Client: I want to understand what improves a nanobody against YoeB, a putative mRNA interferase from Gammaproteobacteria. The binder covers a surface built mostly from helices, with strand edges and a loop beside them.

Target: MRSISFINDSWHDYVTLEATDKKRHKKLNGIIKEMLRSDEPSQGTGQPEALKHEYSGCYSRHLSKKERLIYRFDDECIYIVSISGHYGDH

Starting nanobody: QVQLQESGGGLVQPGGSLRLSCAASGSISSYFAIGWYRQAPGKQREPVAISFSGGSPQYAEPVKGRFTISRDNAQNKVYLQMNSLKPEDTAVYYCWLMVDLDTPVSWGQGTQVTVSS

Co-folded model of the target and the binder:
């Protein structure tokens, strides 16, 4: 089972989300739990998509119609890069 | 449902130190995240420090190098060591615990820290 790391001050956004939108925070927790249990975090809930350009090597998943989770991973860790607004292909 | 109670706040001069303590009513040997927030008068609550299970502690930029989060699993306590205190550190400090990804976050009642000459 992988560990989790919040980078780019995303931990701030994670904790802020709990205070401002508990429903969204719970959904995000469900996705994180799924990723930690999975052998392949590039697949799963929220329509995971490989990103390009400045986010090459990262993936996105939907939190809502407007919000995306951006993350990357290796064999040992899942890295939460951003919990923010809309992203298309870059 | 874990209860949290902070202590160790008080009045201290600039440059001084304080150690905040947060007592948990249940075990904290297994947790997802544990941390500290603060709220200055008229401002929004802001994160100070957090420790995710299995990870290194992370700190808000204004407190890096001055504050250290730690815990004692045997006593179910979380600490915030605050060194080189500044007037802008004046706030109510809150302990925060997330036992797992399925349980709502637990908050403490807060402890006042005042840094003034």
């Amino acid at each position: 089972m992988r560990s989790i790391s919040f980078i780019n001050d995303s931990w701030h956004d994670y904790v802020t989300l709990e205070a401002t939108d508990k429903k969204r925070h719970k959904k995000l927790n469900g996705i994180i739990k799924e990723m930690l249990r999975s052998d392949e975090p590039s697949q799963g809930t929220g329509q995971p998509e490989a990103l390009k350009h400045e986010y090459s090597g990262c993936y996105s998943r939907h939190l809502s119609k407007k919000e995306r989770l951006i993350y990357r991973f290796d064999d040992e860790c899942i890295y939460i890069v951003s919990i923010s607004g809309h992203y298309g292909d870059h | 449902q874990v209860q949290l109670q902070e202590s160790g706040g008080g009045l201290v001069q600039p440059g001084g130190s304080l150690r905040l303590s947060c007592a948990a009513s249940g075990s904290i040997s297994s947790y997802f995240a544990i941390g500290w927030y603060r709220q200055a008068p008229g401002k929004q609550r802001e994160p100070v420090a957090i420790s995710f299970s299995g990870g290194s502690p992370q700190y808000a930029e204004p407190v890096k190098g001055r504050f250290t989060i730690s815990r004692d699993n045997a006593q179910n306590k979380v600490y915030l060591q605050m060194n080189s205190l500044k007037p802008e550190d004046t706030a109510v400090y809150y302990c925060w615990l997330m036992v797992d990804l399925d349980t709502p976050v637990s908050w403490g009642q807060g402890t006042q820290v005042t840094v003034s000459s």

What does that surface offer?

Consultant: Mostly grease and aromatic rings. Target Trp11, Tyr14 and Val15 form its helical center, flanked by strand residues Ile4 and Phe6. Charge lies toward the edge, at Glu18 and Lys33, with Asn29 and Ile32 near the latter. Binder residues are numbered sequentially along the chain. The structures and the verdicts on binding are all computed, and nothing here has been measured.

Client: The first candidate is Phe52Tyr + Asp102Pro, in CDR2 and CDR3. What do those residues do at the start?

Consultant: Phe52 packs against target Phe6, Trp11 and Tyr14, while Asp102 forms a salt bridge with Lys33. The pair is expected to reduce affinity greatly, so the starting design remains the incumbent. The modelled placement is too uncertain to read new contacts. Proline cannot replace aspartate's charge opposite Lys33, which probably hurts, though the tyrosine may share the blame.

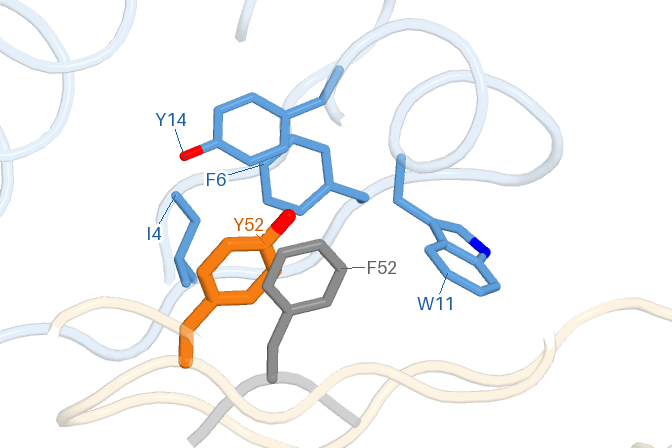
Phe52Tyr near target Ile4, Phe6, Trp11 and Tyr14, with the old side chain gray, the new one orange and target residues blue. These views use one predicted model apiece and draw its polar contacts as dashes; only those that persist from model to model count as bonds in the text.

Client: Next, Gln58Glu + Leu101Ile. One is in CDR2, the other in CDR3.

Consultant: Gln58 lies on Trp11 and its side chain hydrogen-bonds to the backbone of Phe6. Leu101 packs against Asn29, Ile32 and Lys33. Predicted binding is weaker with this pair, and the incumbent stands. Glu58 keeps Trp11 but loses the hydrogen bond. Ile101 keeps all three neighbors, and its backbone gains a hydrogen bond to Asn29. Elsewhere, Met98 lets go of Tyr14 and His25. A charge beside Trp11 may be unwelcome, but the two substitutions are not separated.

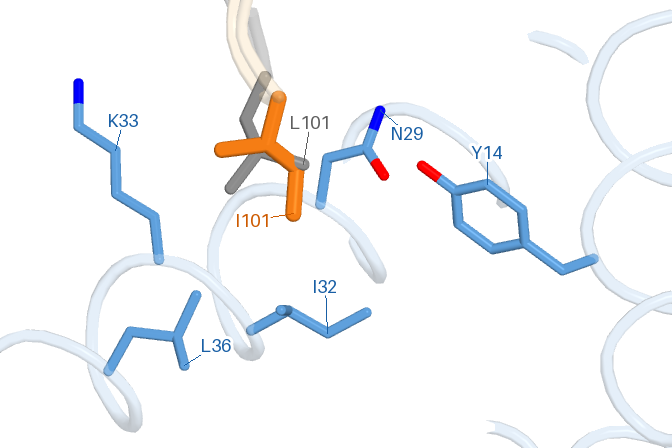
Leu101Ile beside target Tyr14, Asn29, Ile32, Lys33 and Leu36.

Client: What about leucine twice, Phe52Leu + Met98Leu?

Consultant: Phe52 has the contacts already described, and Met98, in CDR3, touches Tyr14 and His25. By the model, this candidate is less likely to bind, and it is set aside. The binder shifts. Leu52 meets Ser5 and Phe6 but not Trp11 or Tyr14, Leu98 keeps only Tyr14, and Phe32 loses Tyr14. Leucine lacks the aromatic ring that Phe52 offers this patch, a plausible reason for the loss.

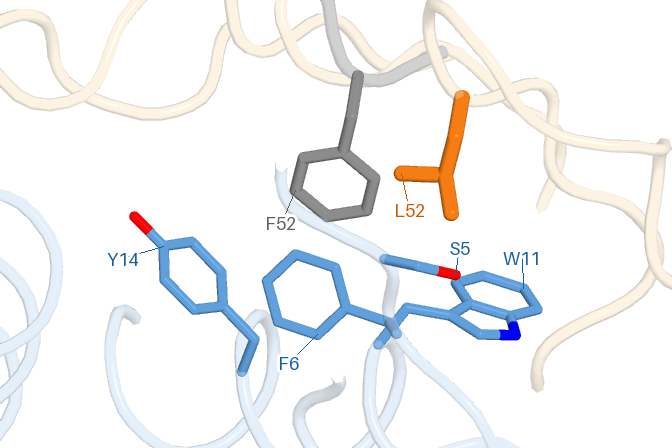
Phe52Leu near target Ser5, Phe6, Trp11 and Tyr14.

Client: Now two small changes, Gly54Ser in CDR2 and Val105Thr in CDR3.

Consultant: Gly54 has no steady contact with the target, and Val105 packs against Glu18. Together, Gly54Ser + Val105Thr is computed to be strongly favorable and becomes the incumbent. The side chain of Ser54 hydrogen-bonds to the backbone of Ile4. Thr105 still packs against Glu18 and adds a hydrogen bond to it. Both new hydroxyls find polar partners, which likely helps, though their shares are unknown.

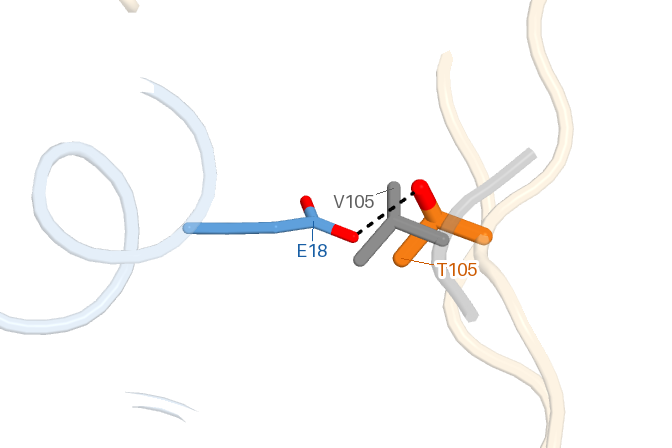
Val105Thr facing target Glu18.

Client: With Ser54 and Thr105 in place, consider Phe52Pro + Gln58Lys.

Consultant: In this incumbent, Phe52 still packs against Phe6, Trp11 and Tyr14, and Gln58 against Trp11. The substitutions are expected to reduce affinity by a wide margin and go no further. Pro52 makes no steady contact, while Lys58 stays on Trp11. Thr105 gains a backbone hydrogen bond to Glu18, but Pro47 leaves Val15 and Ser54 loses its bond to Ile4. The missing ring at 52 and the new charge at 58 are both suspects.

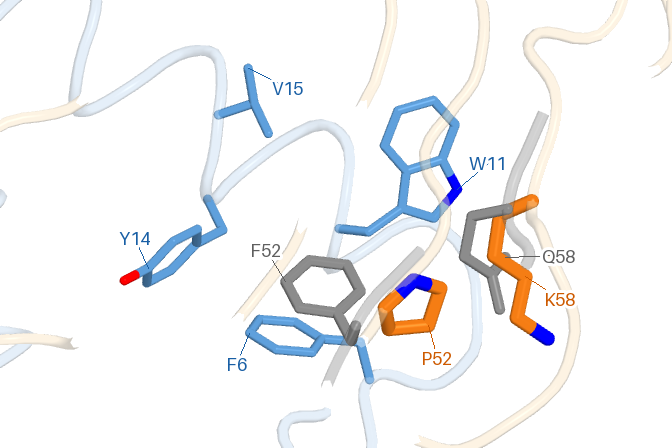
Phe52Pro and Gln58Lys near target Phe6, Trp11, Tyr14 and Val15.

Client: And Phe52Leu + Leu101Gln?

Consultant: Phe52 serves the aromatic patch, and Leu101 packs against Asn29, Ile32 and Lys33. Predicted binding is far weaker, leaving the incumbent unchanged. No trustworthy placement emerges, so the new contacts stay unknown. Glutamine is more polar than leucine and probably a poorer neighbor for Ile32, but Leu52 clouds the comparison.

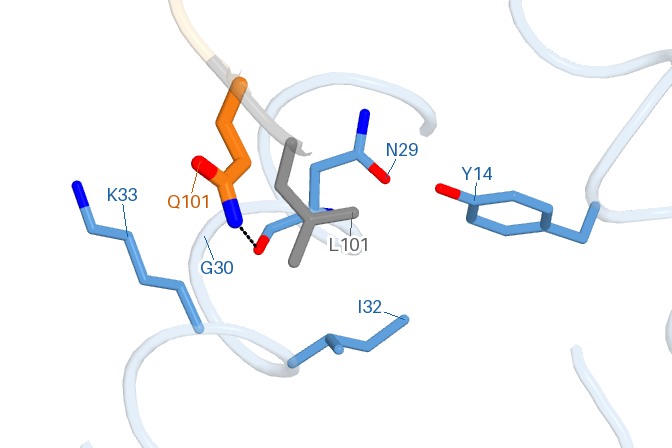
Leu101Gln near target Tyr14, Asn29, Gly30, Ile32 and Lys33.

Client: Ile50Leu + Tyr59Phe looks conservative. Both are in CDR2.

Consultant: Ile50 packs against Trp11 and Val15, and Tyr59 only grazes Trp11. Even so, the model makes this candidate much less likely to bind, and the incumbent holds. The new residues repeat the old contacts. Pro47 gains Thr16, and Gln58 a side-chain hydrogen bond to Phe6's backbone. Against that, Phe52 loses Trp11, Ser54 its bond to Ile4, and Met98 its packing on Tyr14. The direct contacts don't explain so large a drop; the losses nearby may.

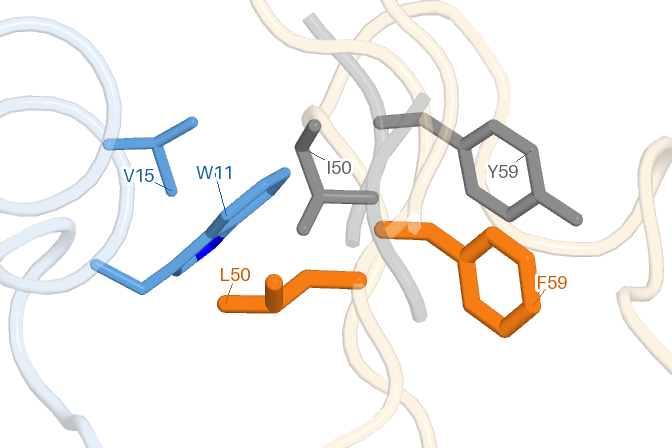
Ile50Leu and Tyr59Phe near target Trp11 and Val15.

Client: Then Gln58Tyr + Thr105Ile, a larger ring in CDR2 and a greasier side chain in CDR3.

Consultant: Gln58 packs against Trp11, while Thr105 both packs against and hydrogen-bonds to Glu18. The combination is computed to be highly unfavorable, so neither substitution is kept. Tyr58 stays on Trp11, but Ile105 has no steady contact. In the shifted pose, Phe52 gains Ser5 and Trp96 gains Trp11. Phe32 loses Tyr14, Pro47 loses His12, and Tyr37 loses its hydrogen bond to Val15's backbone. Isoleucine's side chain cannot hydrogen-bond to Glu18, a likely part of the problem.

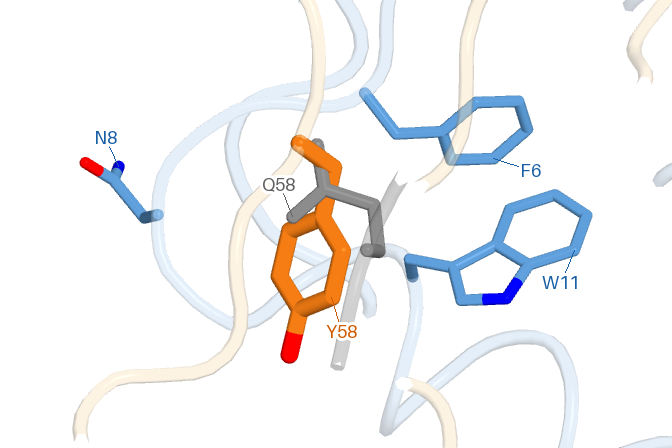
Gln58Tyr near target Phe6, Asn8 and Trp11.

Client: Moving to CDR1, how does Phe32Met + Thr105Val do?

Consultant: Phe32 packs against Ile4, Phe6 and Tyr14, and Thr105 holds Glu18. Affinity is expected to fall sharply; the incumbent survives. Met32 keeps only Ile4. Val105 still packs against Glu18, now with a backbone hydrogen bond. The pose moves: Tyr37 trades its bond to Val15's backbone for contacts with Trp11 and His12, including a hydrogen bond to His12, while Pro47 loses Val15 and Phe52 loses Tyr14. Methionine's lack of an aromatic ring may matter among these neighbors.

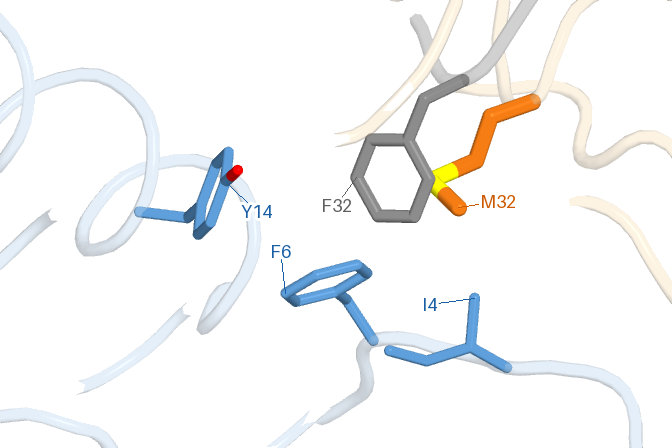
Phe32Met near target Ile4, Phe6 and Tyr14.

Client: Suppose position 32 takes a charge instead: Phe32Glu + Gln58Ile.

Consultant: Phe32 has those same three neighbors, and Gln58 has Trp11. Predicted binding is much weaker, and the candidate is dropped. Its pose is too doubtful to assign contacts. A negative charge is a poor match for Ile4 and Phe6, the likeliest trouble here, although Ile58 is not cleared.

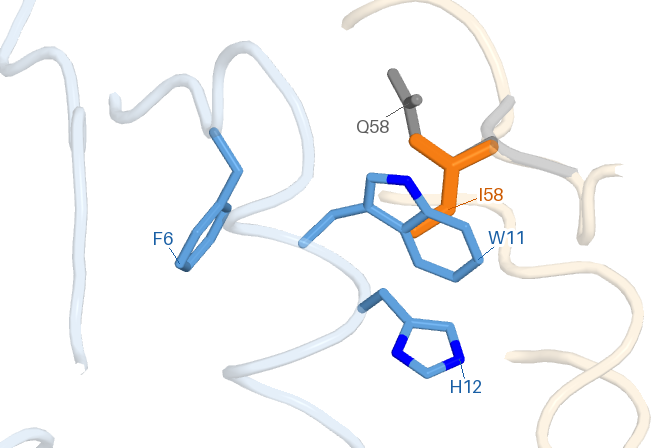
Gln58Ile, laid onto the earlier design's pose, near target Phe6, Trp11 and His12.

Client: Phe32Tyr + Phe52Tyr would keep both rings and add hydroxyls.

Consultant: The two phenylalanines share Phe6 and Tyr14; Phe32 also reaches Ile4, and Phe52 reaches Trp11. By the model, the double tyrosine is far less likely to bind, so both phenylalanines stay. Tyr32 keeps Ile4 and gains Leu36. Tyr52 touches Ser5 and Phe6, its side chain hydrogen-bonding to Phe6's backbone. But both lose Tyr14, and Tyr52 loses Trp11. Tyr37 swaps Val15's backbone for Trp11 and His12, Pro47 leaves Val15, and Ser54 loses Ile4. The added polarity may suit this greasy patch poorly.

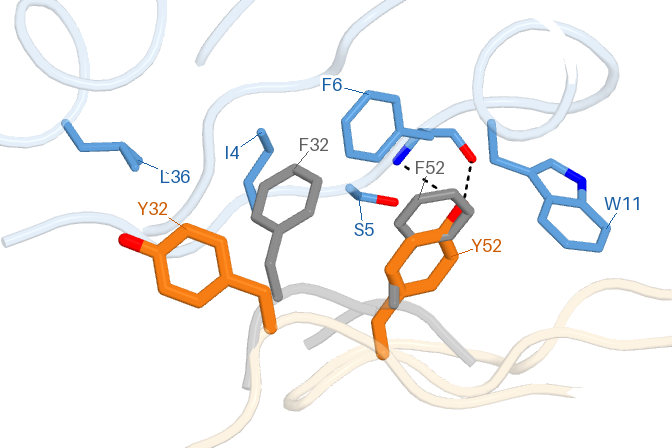
Phe32Tyr and Phe52Tyr near target Ile4, Ser5, Phe6, Trp11 and Leu36, with the old binder laid onto the new pose.

Client: What of two serines in CDR3, Asp100Ser + Thr105Ser?

Consultant: Asp100 makes no steady contact, whereas Thr105 packs against and hydrogen-bonds to Glu18. The pair is computed to be unfavorable, and the incumbent continues. Ser100 touches nothing steadily either. Ser105 keeps the hydrogen bond but not the packing, and Met98 loses Tyr14. Serine is smaller than threonine, which probably accounts for the lost packing.

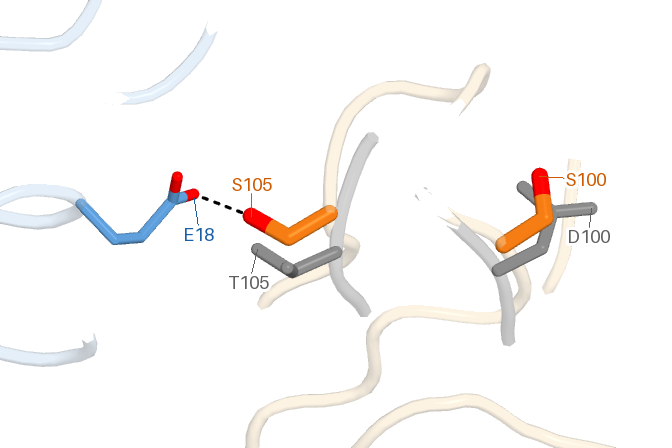
Asp100Ser and Thr105Ser near target Glu18.

Client: Phe52Met + Asp102Tyr returns to two earlier positions.

Consultant: Phe52 still covers Phe6, Trp11 and Tyr14, and Asp102 still pairs with Lys33. A large loss of affinity is expected, and nothing is carried forward. The predicted placement is again too unsure for contacts to be read. Tyrosine lacks aspartate's negative charge, so the salt bridge to Lys33 is presumably gone; methionine's part is unclear.

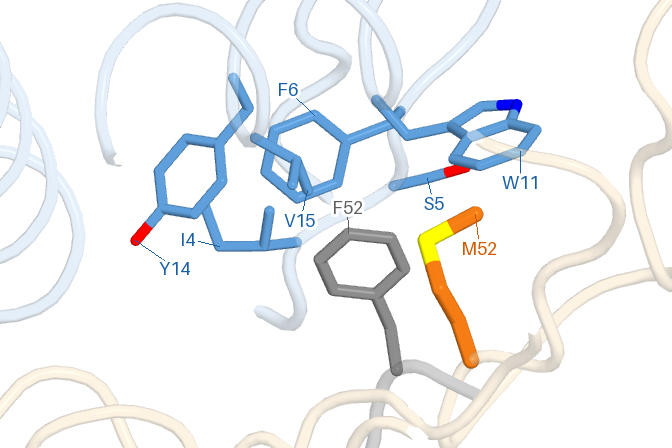
Phe52Met near target Ile4, Ser5, Phe6, Trp11, Tyr14 and Val15.

Client: And Phe52Pro + Gln58Phe, which puts the ring at 58 rather than 52?

Consultant: Phe52 is the one with three aromatic neighbors; Gln58 has Trp11 alone. Predicted binding is stronger, a plain gain, and this candidate becomes the incumbent. Pro52 makes no steady contact, while Phe58 packs against Trp11. The pose shifts so that Ala33 and Trp96 also reach Trp11, and Tyr37's side chain hydrogen-bonds to Trp11's backbone instead of Val15's. Phe32 gives up Tyr14, and Pro47 gives up Val15. With the same Pro52, Lys58 fared far worse, so the aromatic ring at 58 probably matters.

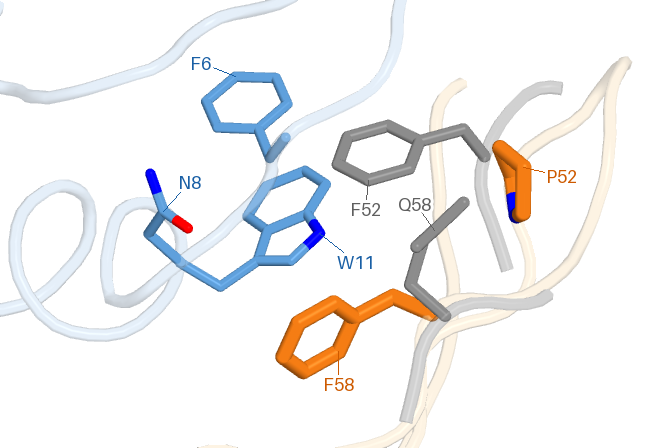
Phe52Pro and Gln58Phe near target Phe6, Asn8 and Trp11, with the old binder laid onto the new pose.

Client: From that incumbent, try Trp96Arg + Asp100Asn in CDR3.

Consultant: Trp96 packs against Trp11, Tyr14 and Val15, and Asp100 has no steady contact. Predicted binding is far weaker, so Trp96 and Asp100 remain. Arg96 forms a salt bridge with Glu18, and Asn100 touches nothing steadily. As the pose shifts, Phe32 gains Phe6 and Trp11 and Pro47 gains Val15, but Pro47 loses Trp11 and His12, and Tyr37 its bond to Trp11. One salt bridge seems a poor trade for tryptophan's broad greasy surface.

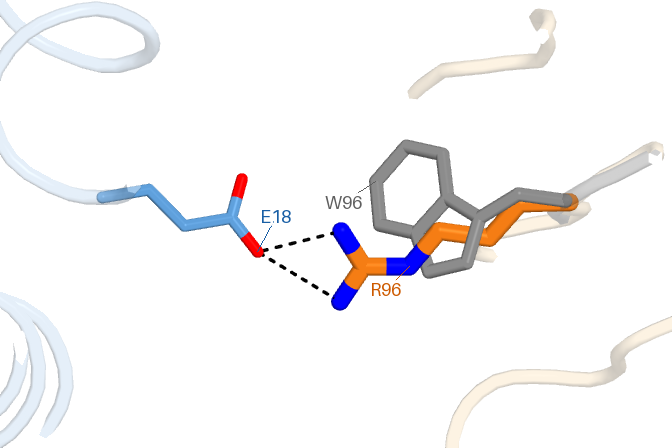
Trp96Arg near target Glu18, with the old binder laid onto the new pose.

Client: Last, Ala33Leu in CDR1 with Ser56Pro in CDR2.

Consultant: Ala33 packs against Trp11, and Ser56 has no steady contact. The model finds this candidate less likely to bind, and the incumbent is kept. Leu33 moves to Tyr14, and Pro56 still touches nothing steadily. Phe32 gains Phe6 and Tyr14 and Pro47 gains Val15, yet Trp96 loses Trp11 and Tyr14, and Tyr37 its bond to Trp11. Leucine is bulkier than alanine and may crowd this spot.

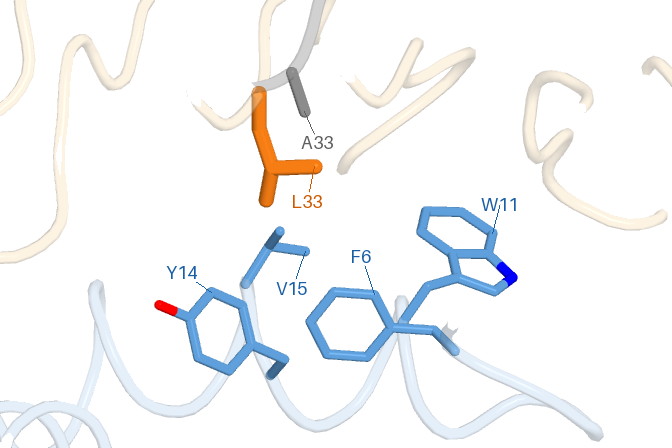
Ala33Leu near target Phe6, Trp11, Tyr14 and Val15.

Client: Which design finishes best?

Consultant: The one carrying Phe52Pro, Gly54Ser, Gln58Phe and Val105Thr. Its predicted binding is far stronger than the starting design's, with a confidently modelled interface.

Best design: QVQLQESGGGLVQPGGSLRLSCAASGSISSYFAIGWYRQAPGKQREPVAISPSSGSPFYAEPVKGRFTISRDNAQNKVYLQMNSLKPEDTAVYYCWLMVDLDTPTSWGQGTQVTVSS

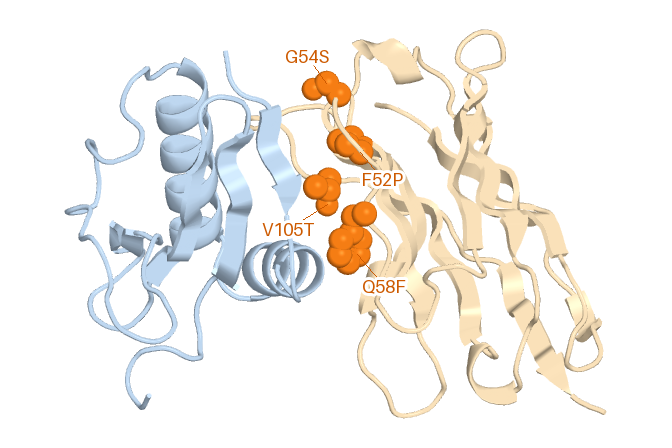
The whole complex, target pale blue and binder pale orange, with Pro52, Ser54, Phe58 and Thr105 as orange spheres.

Client: So what does this target want from a binder?

Consultant: The predictions favor a greasy, largely aromatic center around target Trp11, Tyr14 and Val15. Trp96 should stay large and aromatic, and Phe58 works on Trp11 when paired with Pro52. Position 52 depends on its partners: every replacement of Phe52 lost until proline came with Phe58. Keep Phe32, since methionine, glutamate and tyrosine all appeared in losing pairs, and keep Ala33 small and Ile50 as it is.

At the edge, chemistry should match. Asp102 offers Lys33 a negative charge, Leu101 gives Ile32 a greasy neighbor, and Thr105 both packs against and hydrogen-bonds to Glu18. Ser54 arrived with Thr105 in a much better candidate, but its bond to Ile4 is not listed in the best design's interface, so its own value is uncertain.

Avoid charge at 32 or 58, and don't trade Trp96 for a salt bridge. Because substitutions came in pairs, these are leanings about positions, not proven single effects, and whether any of these designs really binds is unknown.